The target is a winged helix-turn-helix domain-containing protein from Pseudonocardia.

Target sequence: MGESGEQRRALTELLAIVGTSKAGDRLPAERRLAEQLGVSRSAVRHALRELSRHELIATRRQAGSFVTAPGPAAVPGAVTSRA

Starting binder sequence: MSEREKDLKKLLEIIKDTIEFYKKEAKREKDKEKAERYVRIVKALQIIKELVLEEREEIDILEILYTIRPLVENSGVYPKGERELREFIKKLEQ

Predicted complex (target, then binder):
Amino acid sequence: MGESGEQRRALTELLAIVGTSKAGDRLPAERRLAEQLGVSRSAVRHALRELSRHELIATRRQAGSFVTAPGPAAVPGAVTSRA
Amino acid sequence: MSEREKDLKKLLEIIKDTIEFYKKEAKREKDKEKAERYVRIVKALQIIKELVLEEREEIDILEILYTIRPLVENSGVYPKGERELREFIKKLEQ
């Protein structure tokens, strides 16, 4: 599998994990995720950046990455502005 | 339209319908943890939609469906979506 394919696989696998997680859940460390998913650590890092960019996770210094708690207001069309 | 193009179109339709379903569920859900889960599913599906649109020539449609399926099944609140996913996956696996 090429590097681009590893990045896609890491992203899709992490999306499934995070999408089925609870707010505050801790993700495994990068090295462990790479081992579990069968991809490079670089591919995992890329995927974690994408998740962070979209606010699905937050990374805390020396504590790792955690699933966030996005409110309904953070989703377009989920706001209560419609009658 | 090629068979792949038809399958991509159906995939994007499923993603769109699934996003709309969970947006509605998040709005009506009173349990904060469940509402947050539905929002995470929406955000995950929005990223998946972007990936499919960006890499339409290279994306493995079945792999994407395998990614979406646990999001829907784990929630337990979208049986119509579960059936649609199962049927489409079965079609593509044959």
């Amino acid at each position: 599998m090429g590097e681009s394919g590893e990045q896609r696989r890491a992203l899709t696998e992490l999306l499934a994990i995070v999408g089925t997680s609870k707010a505050g859940d801790r993700l495994p460390a990068e090295r462990r995720l790479a081992e579990q998913l069968g991809v490079s650590r670089s591919a995992v890092r890329h995927a974690l950046r994408e998740l962070s960019r979209h606010e699905l996770i937050a990374t805390r210094r020396q504590a790792g990455s955690f699933v966030t708690a996005p409110g309904p207001a953070a989703v377009p069309g989920a706001v209560t502005s419609r009658a | 339209m090629s068979e792949r193009e038809k399958d991509l179109k159906k995939l994007l339709e499923i993603i769109k319908d699934t996003i709309e379903f969970y947006k509605k569920e998040a709005k009506r859900e009173k349990d904060k943890e469940k509402a947050e889960r539905y929002v995470r599913i929406v955000k995950a599906l929005q990223i998946i939609k972007e990936l499919v649109l960006e890499e339409r020539e290279e994306i493995d449609i079945l792999e994407i469906l395998y990614t979406i399926r646990p999001l829907v099944e784990n929630s337990g609140v979208y049986p119509k979506g579960e059936r649609e996913l199962r049927e489409f996956i079965k079609k593509l696996e044959q």

Nothing was tested at the bench, so every structure and every change in binding described here is a model's prediction.

The first variant, N74H, left predicted affinity about where it was in the starting design. Asn74, in a binder loop, lay against the target's Thr20, and histidine did the same. Exchanging an amide for an imidazole ring brought no new partner, and the starting design remained the best design so far.

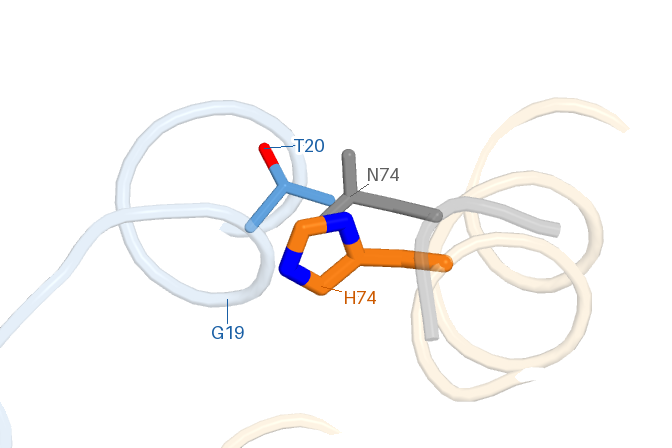
N74H near the target's Gly19 and Thr20, with the old side chain in gray, the new one in orange and target residues in blue. These views use one predicted model apiece and draw its polar contacts as dashes; the text follows the consensus of the predictions, so the two can differ.

Q46R, in the binder's helix 2, also performed on a par with the starting design in silico. Gln46 had no consistent contact with the target, and the longer arginine only grazed the target's Pro76. Its positive charge found no partner across the interface, and the substitution was not kept.

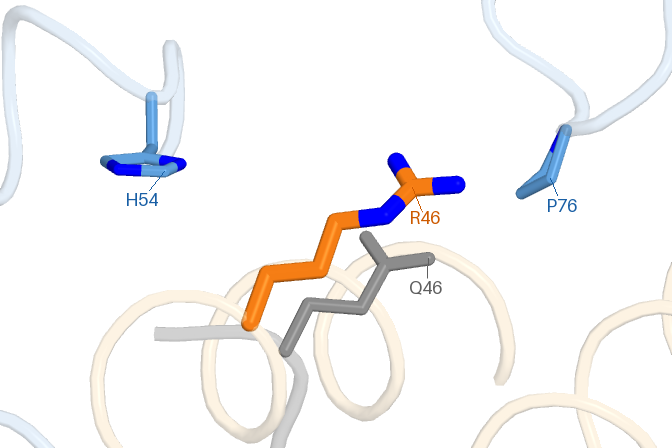
Q46R with the target's His54 and Pro76.

With K43L, in the same helix, predicted affinity hardly moved. Lys43 rested on the target's Leu56, while leucine met both Leu56 and the target's Pro70. The binder's Ile47 also reached the target's Leu51. The nonpolar stem of lysine may already have supplied what this hydrophobic spot needed, and lysine stayed.

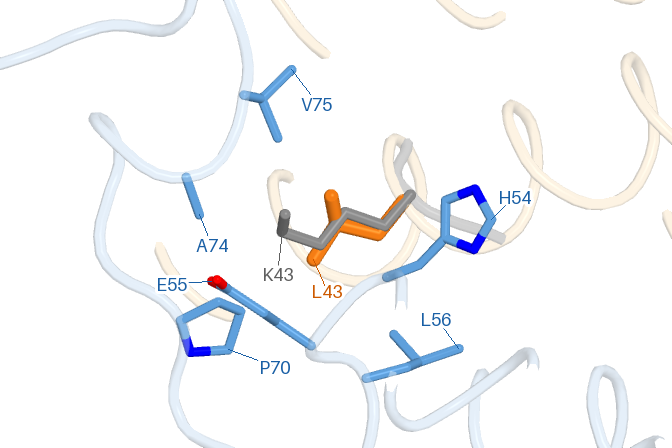
K43L among target residues including His54, Leu56, Pro70 and Val75.

E36S outperformed the starting design in silico. Glu36, in helix 2, had only skimmed the target's Ala23, Ala69 and Pro70, whereas serine settled against Ala69 and Pro70. The binder's Arg40 traded its contact with the target's Lys22 for one with Ala23, and its Lys43 gained a hydrogen bond to the backbone of the target's His54. Alanine and proline offer a carboxylate no compensating charge, so a small, neutral side chain probably let the helix sit more snugly on this loop. This variant became the best design so far.

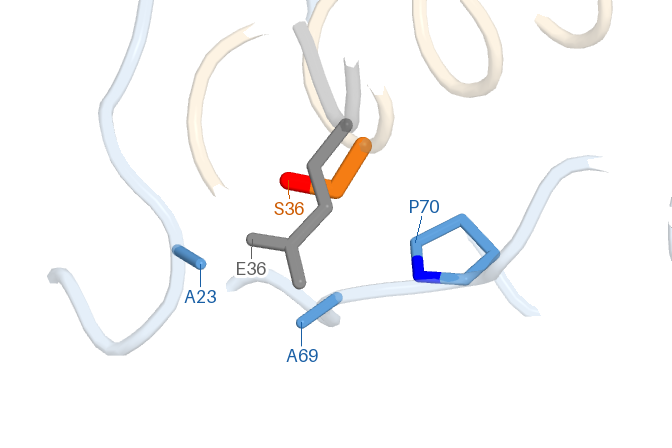
E36S beside the target's Ala23, Ala69 and Pro70.

Substituting the binder's own Pro70, in helix 3, with alanine (P70A) made no clear difference to predicted affinity. Both residues merely brushed the target's Thr20. Elsewhere, the binder's Thr67 lost contact with the target's Thr12, and the binder's Glu63 came near the like-charged Glu13 of the target. Alanine generally suits a helix better than proline does, but no benefit showed here and it was not adopted.

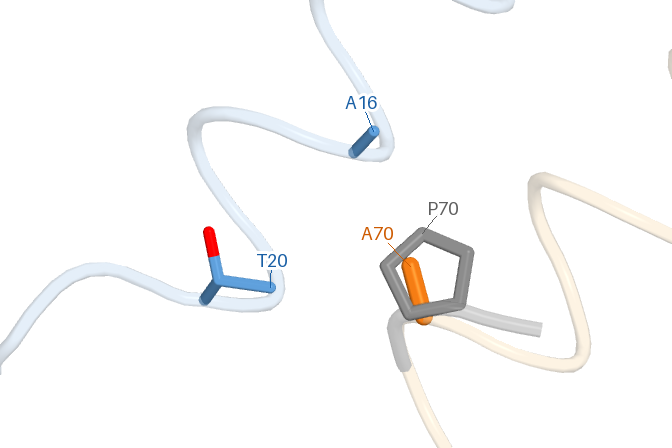
P70A in the binder, with the target's Ala16 and Thr20.

The charge reversal E54R matched the E36S design in silico. Glu54, in helix 2, had no lasting partner on the target, and arginine came only into fleeting contact with the target's Glu50. Although their charges were complementary, the two formed no salt bridge, and the binder kept its glutamate.

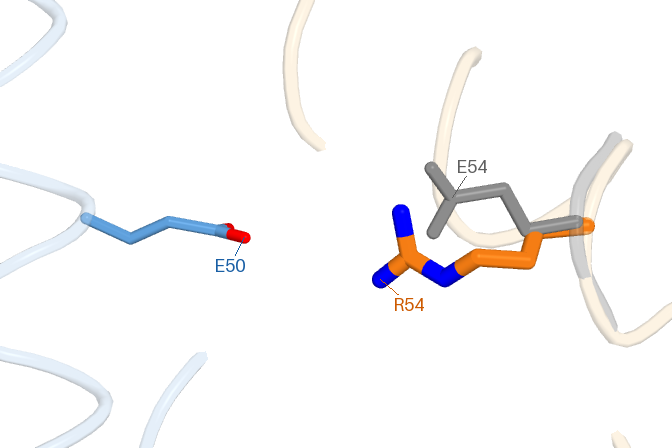
E54R and the target's Glu50.

Predicted affinity decreased sharply with S36N. Ser36 had fitted against the target's Ala69 and Pro70, but asparagine held only Ala69. The disturbance spread along helix 2, where Arg40 lost the target's Ala23 and Pro70, and Val42 lost the target's Val75. Being neutral was evidently not enough at this position. Asparagine is bulkier than serine and branches close to the backbone, which may have kept the helix from seating on the target's loop. Ser36 was retained.

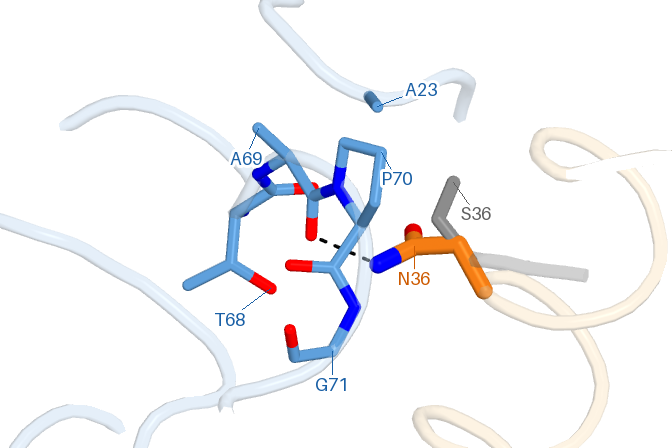
S36N with target residues including Ala23, Thr68, Ala69 and Pro70.

L71I, in helix 3, neither raised nor lowered predicted affinity appreciably. Leu71 covered the target's Gly19, and isoleucine covered both Gly19 and Ala16. These small residues leave a shallow patch on the target's helix that seemed to accept either hydrophobic shape. Leucine remained in place.

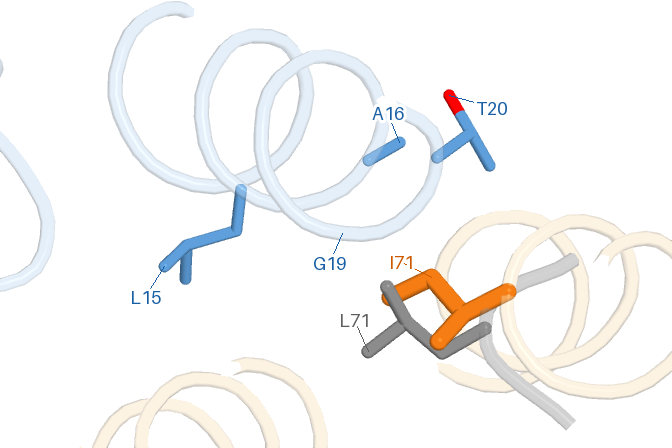
L71I facing the target's Leu15, Ala16, Gly19 and Thr20.

The variant carrying K23R, in helix 1, ran level with the best design so far in silico. Lys23 leaned on the target's Val75, and arginine kept that contact while extending to Gly77. Both side chains are long and positively charged, and the extra reach along the target's C-terminal loop apparently added little. The substitution was set aside.

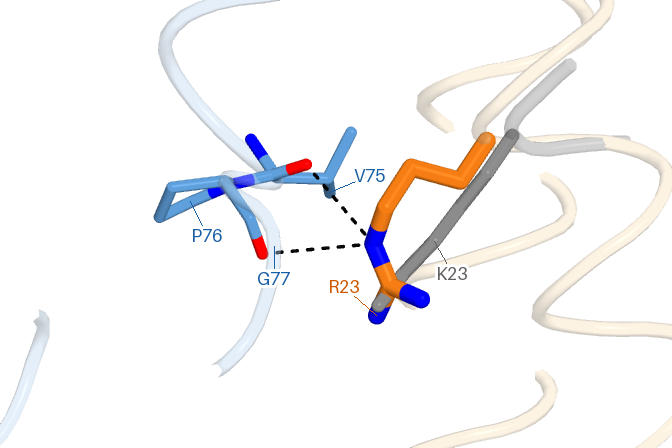
K23R alongside the target's Val75, Pro76 and Gly77.

R40Q underperformed the best design so far in silico. From helix 2, Arg40 hydrogen-bonded to the backbone of the target's Ser21 and Thr68 and lay against its Ala23, Leu56, Val67 and Pro70. Glutamine kept the bond to Thr68 and the contacts with Leu56 and Pro70, but gave up the rest. The binder's Ser36, Val42 and Lys43 each lost an interaction as well. Arginine's length and its hydrogen-bond-donating guanidinium group probably let it bridge separate target loops in a way the shorter amide could not, and Arg40 stayed.

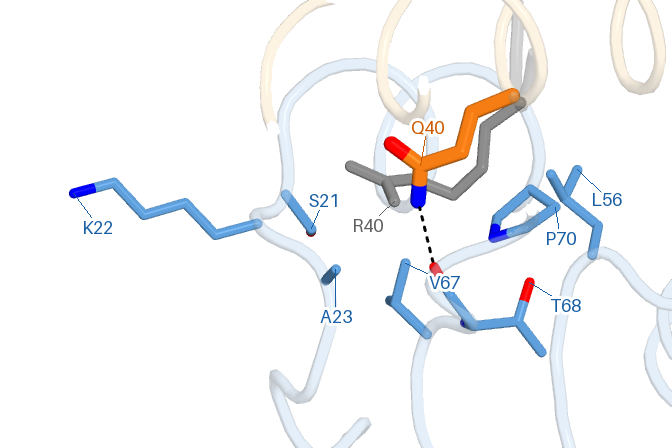
R40Q amid target residues including Ser21, Ala23, Leu56, Val67, Thr68 and Pro70.

V39M, one position earlier in the helix, decreased predicted affinity. Val39 sat against the target's Pro70 and Val75, whereas methionine met Pro70 and Pro72. The binder's Lys23 and Val42 lost hold of the target's Val75 too. The substitution preserved hydrophobic character, so the likely problem was shape, with the longer side chain displacing a stretch of target loop that had closed around compact valine. Valine was kept.

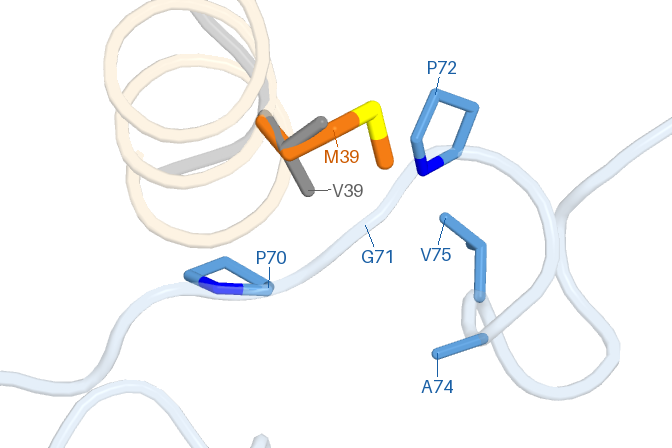
V39M with target residues including Pro70, Pro72 and Val75.

Placing tryptophan in helix 1 through K27W left predicted affinity essentially unchanged. Lys27 had made only glancing contact with the target's Pro72 and Val79, while the indole ring lay against both and against Ala73. The contacts do not explain why this added nonpolar packing brought no gain, though a loop so near the target's C-terminus may be too mobile to reward it. The variant was not carried forward.

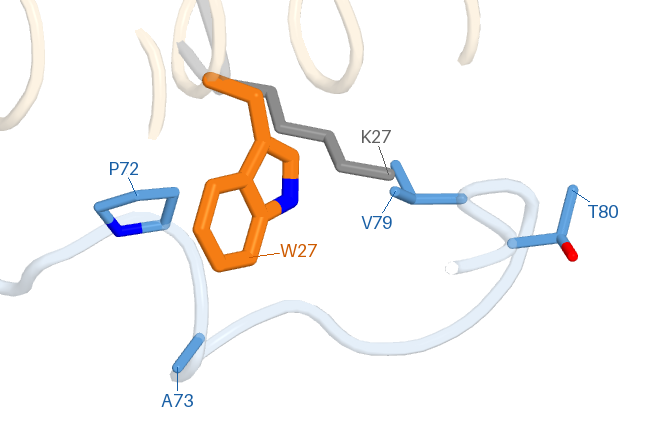
K27W next to the target's Pro72, Ala73, Val79 and Thr80.

E20S, also in helix 1, was indistinguishable from the best design so far in silico. Neither glutamate nor serine engaged the target in any sustained way, so removing the charge and shortening the side chain had little to act on. Glu20 remained.

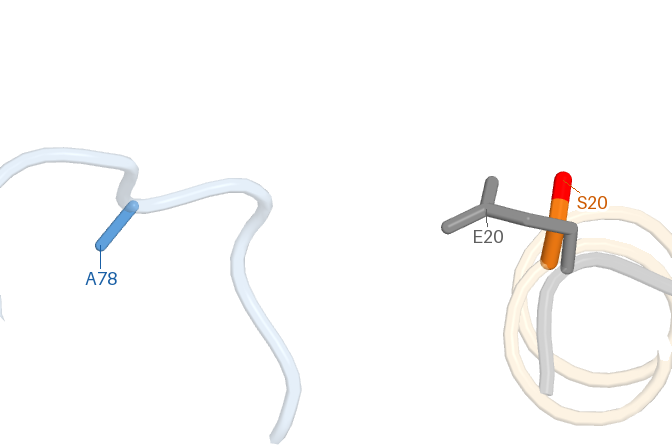
E20S and the target's Ala78.

Predicted affinity increased with I41K, in helix 2. Ile41 had scarcely reached the target's Gly19, but lysine lay along that residue and hydrogen-bonded to its backbone. The binder's Glu33 gained a contact with the target's Lys22 and a hydrogen bond to the backbone of Ala23, and its Arg40 added a bond to the backbone of the target's Val18. Some packing was lost, including that of the binder's Lys23 on the target's Val75. Gly19 lies at the end of a target helix, where backbone carbonyls tend to be exposed, and a flexible, polar side chain plausibly suited that setting better than a branched hydrocarbon. With Ser36 and Lys41 together, this variant became the best design so far.

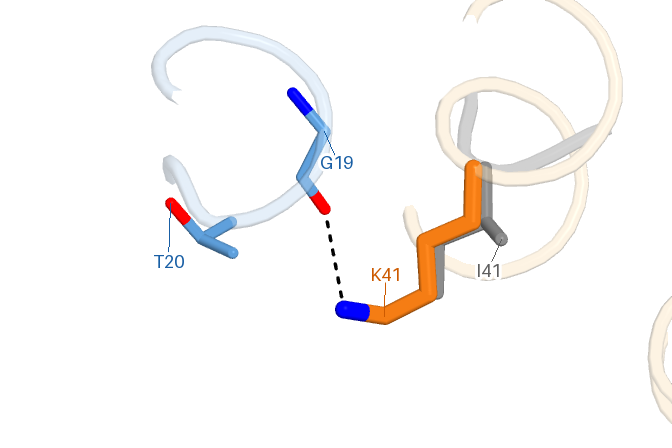
I41K beside the target's Gly19 and Thr20.

K41Q performed about as well in silico as the new lysine design. Glutamine lost the hydrogen bond to the target's Gly19 and made only slight contact there, while the binder's Lys23 regained the target's Val75 and its Arg37 met the target's Thr20. Neither the positive charge nor that particular bond therefore appeared essential, and what the two residues shared over isoleucine was more likely polarity and flexibility. Lys41 was retained.

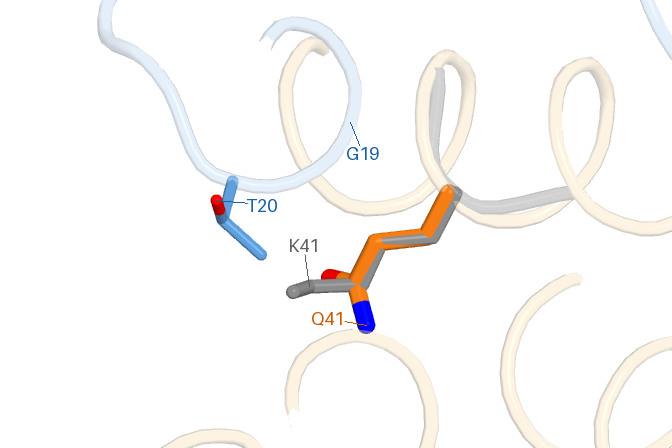
K41Q with the target's Gly19 and Thr20.

For R37N, in helix 2, predicted affinity held steady. Arg37 hovered at the edge of the target's Gly19, Ser21 and Lys22, and asparagine was just as loosely placed, with Ala23 also nearby. The binder's Glu33 lost its interactions with the target's Lys22 and Ala23, and its Arg40 exchanged the hydrogen bond to the target's Val18 for packing against Val18 and Gly19. This rim of the interface seemed able to rearrange at little cost, and the substitution was not taken up.

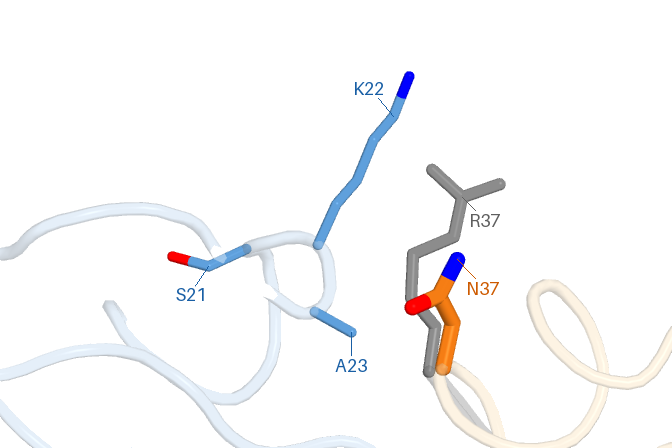
R37N near the target's Ser21, Lys22 and Ala23.

A44E underperformed the best design so far by a wide margin in silico. Ala44, in the middle of helix 2, rested on the target's Leu15, and glutamate pressed against both Leu15 and Leu56. The binder's Glu33 lost the target's Lys22 and Ala23, although its Lys23 and Ser36 gained hydrogen bonds to the target's backbone. The probable cause was a larger, charged group forced between leucines, where it would have to shed water with no counter-charge in return. Ala44 stayed.

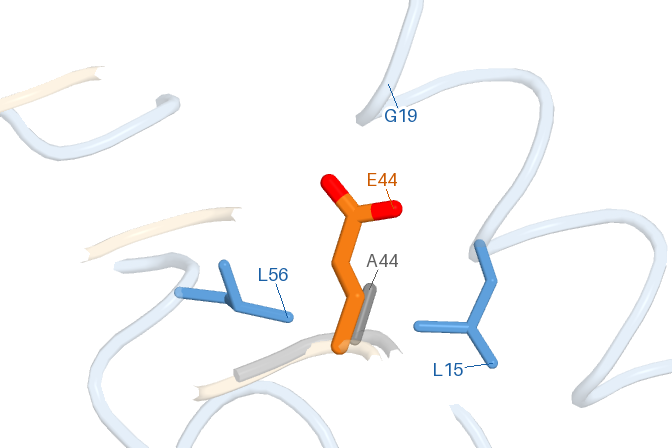
A44E with the target's Leu15, Gly19 and Leu56.

L51V had no evident effect on predicted affinity. The binder's Leu51, in helix 2, contacted the target's Leu11, while the shorter valine lay against Arg8 instead. The hydrogen bond from the binder's Lys41 to the target's Gly19 also disappeared, again suggesting that it was dispensable. Either aliphatic residue seemed adequate at this end of the helix, and leucine was kept.

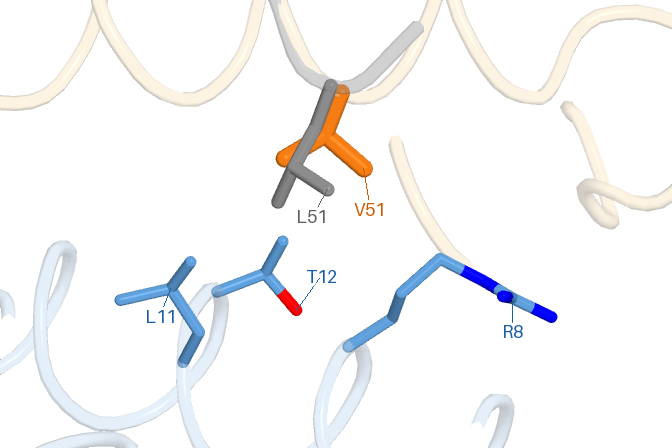
L51V facing the target's Arg8, Leu11 and Thr12.

The best design overall carried E36S and I41K. It outperformed the starting design by a large margin in silico, and its interface was predicted with confidence.

Final binder sequence: MSEREKDLKKLLEIIKDTIEFYKKEAKREKDKEKASRYVRKVKALQIIKELVLEEREEIDILEILYTIRPLVENSGVYPKGERELREFIKKLEQ

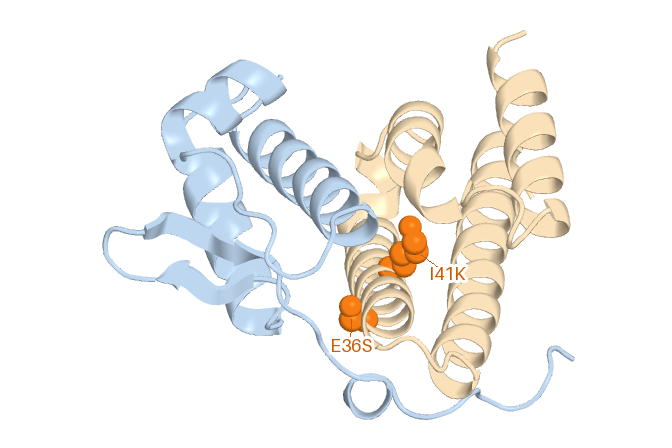
The final complex, with the target in pale blue, the binder in pale orange and the side chains changed by E36S and I41K as orange spheres.

For this target, the predictions favor a binder whose helix 2 carries most of the interface. They favor a small serine at position 36 against the target's Ala69 and Pro70, and a compact valine at 39 against its Pro70 and Val75. Position 40 is best served by arginine, which reaches the backbone of the target's Val18, Ser21 and Thr68. Position 41 prefers a flexible polar residue, lysine or glutamine, near the target's Gly19, and position 44 a small nonpolar one against its Leu15.

Lysine or leucine at binder position 43 suits the target's Leu56, leucine or valine serves at 51, and leucine or isoleucine at 71 covers the target's Ala16 and Gly19. The final model also rests the binder's Ile47 and Ile48 on the target's Leu15, its Val42 on Val75 and its Thr67 on Thr12 and Glu13, and pairs its Glu55 with the target's Arg8, though none of these positions was varied.

The predictions weigh most heavily against asparagine at 36 and glutamate at 44, and also against methionine at 39, glutamine at 40, or a return to Glu36 or Ile41. They give little reason to pursue extra contacts at the rim, whether from helix 1 or from binder positions 37, 46, 54, 70 and 74, where the substitutions tried left modelled binding about the same.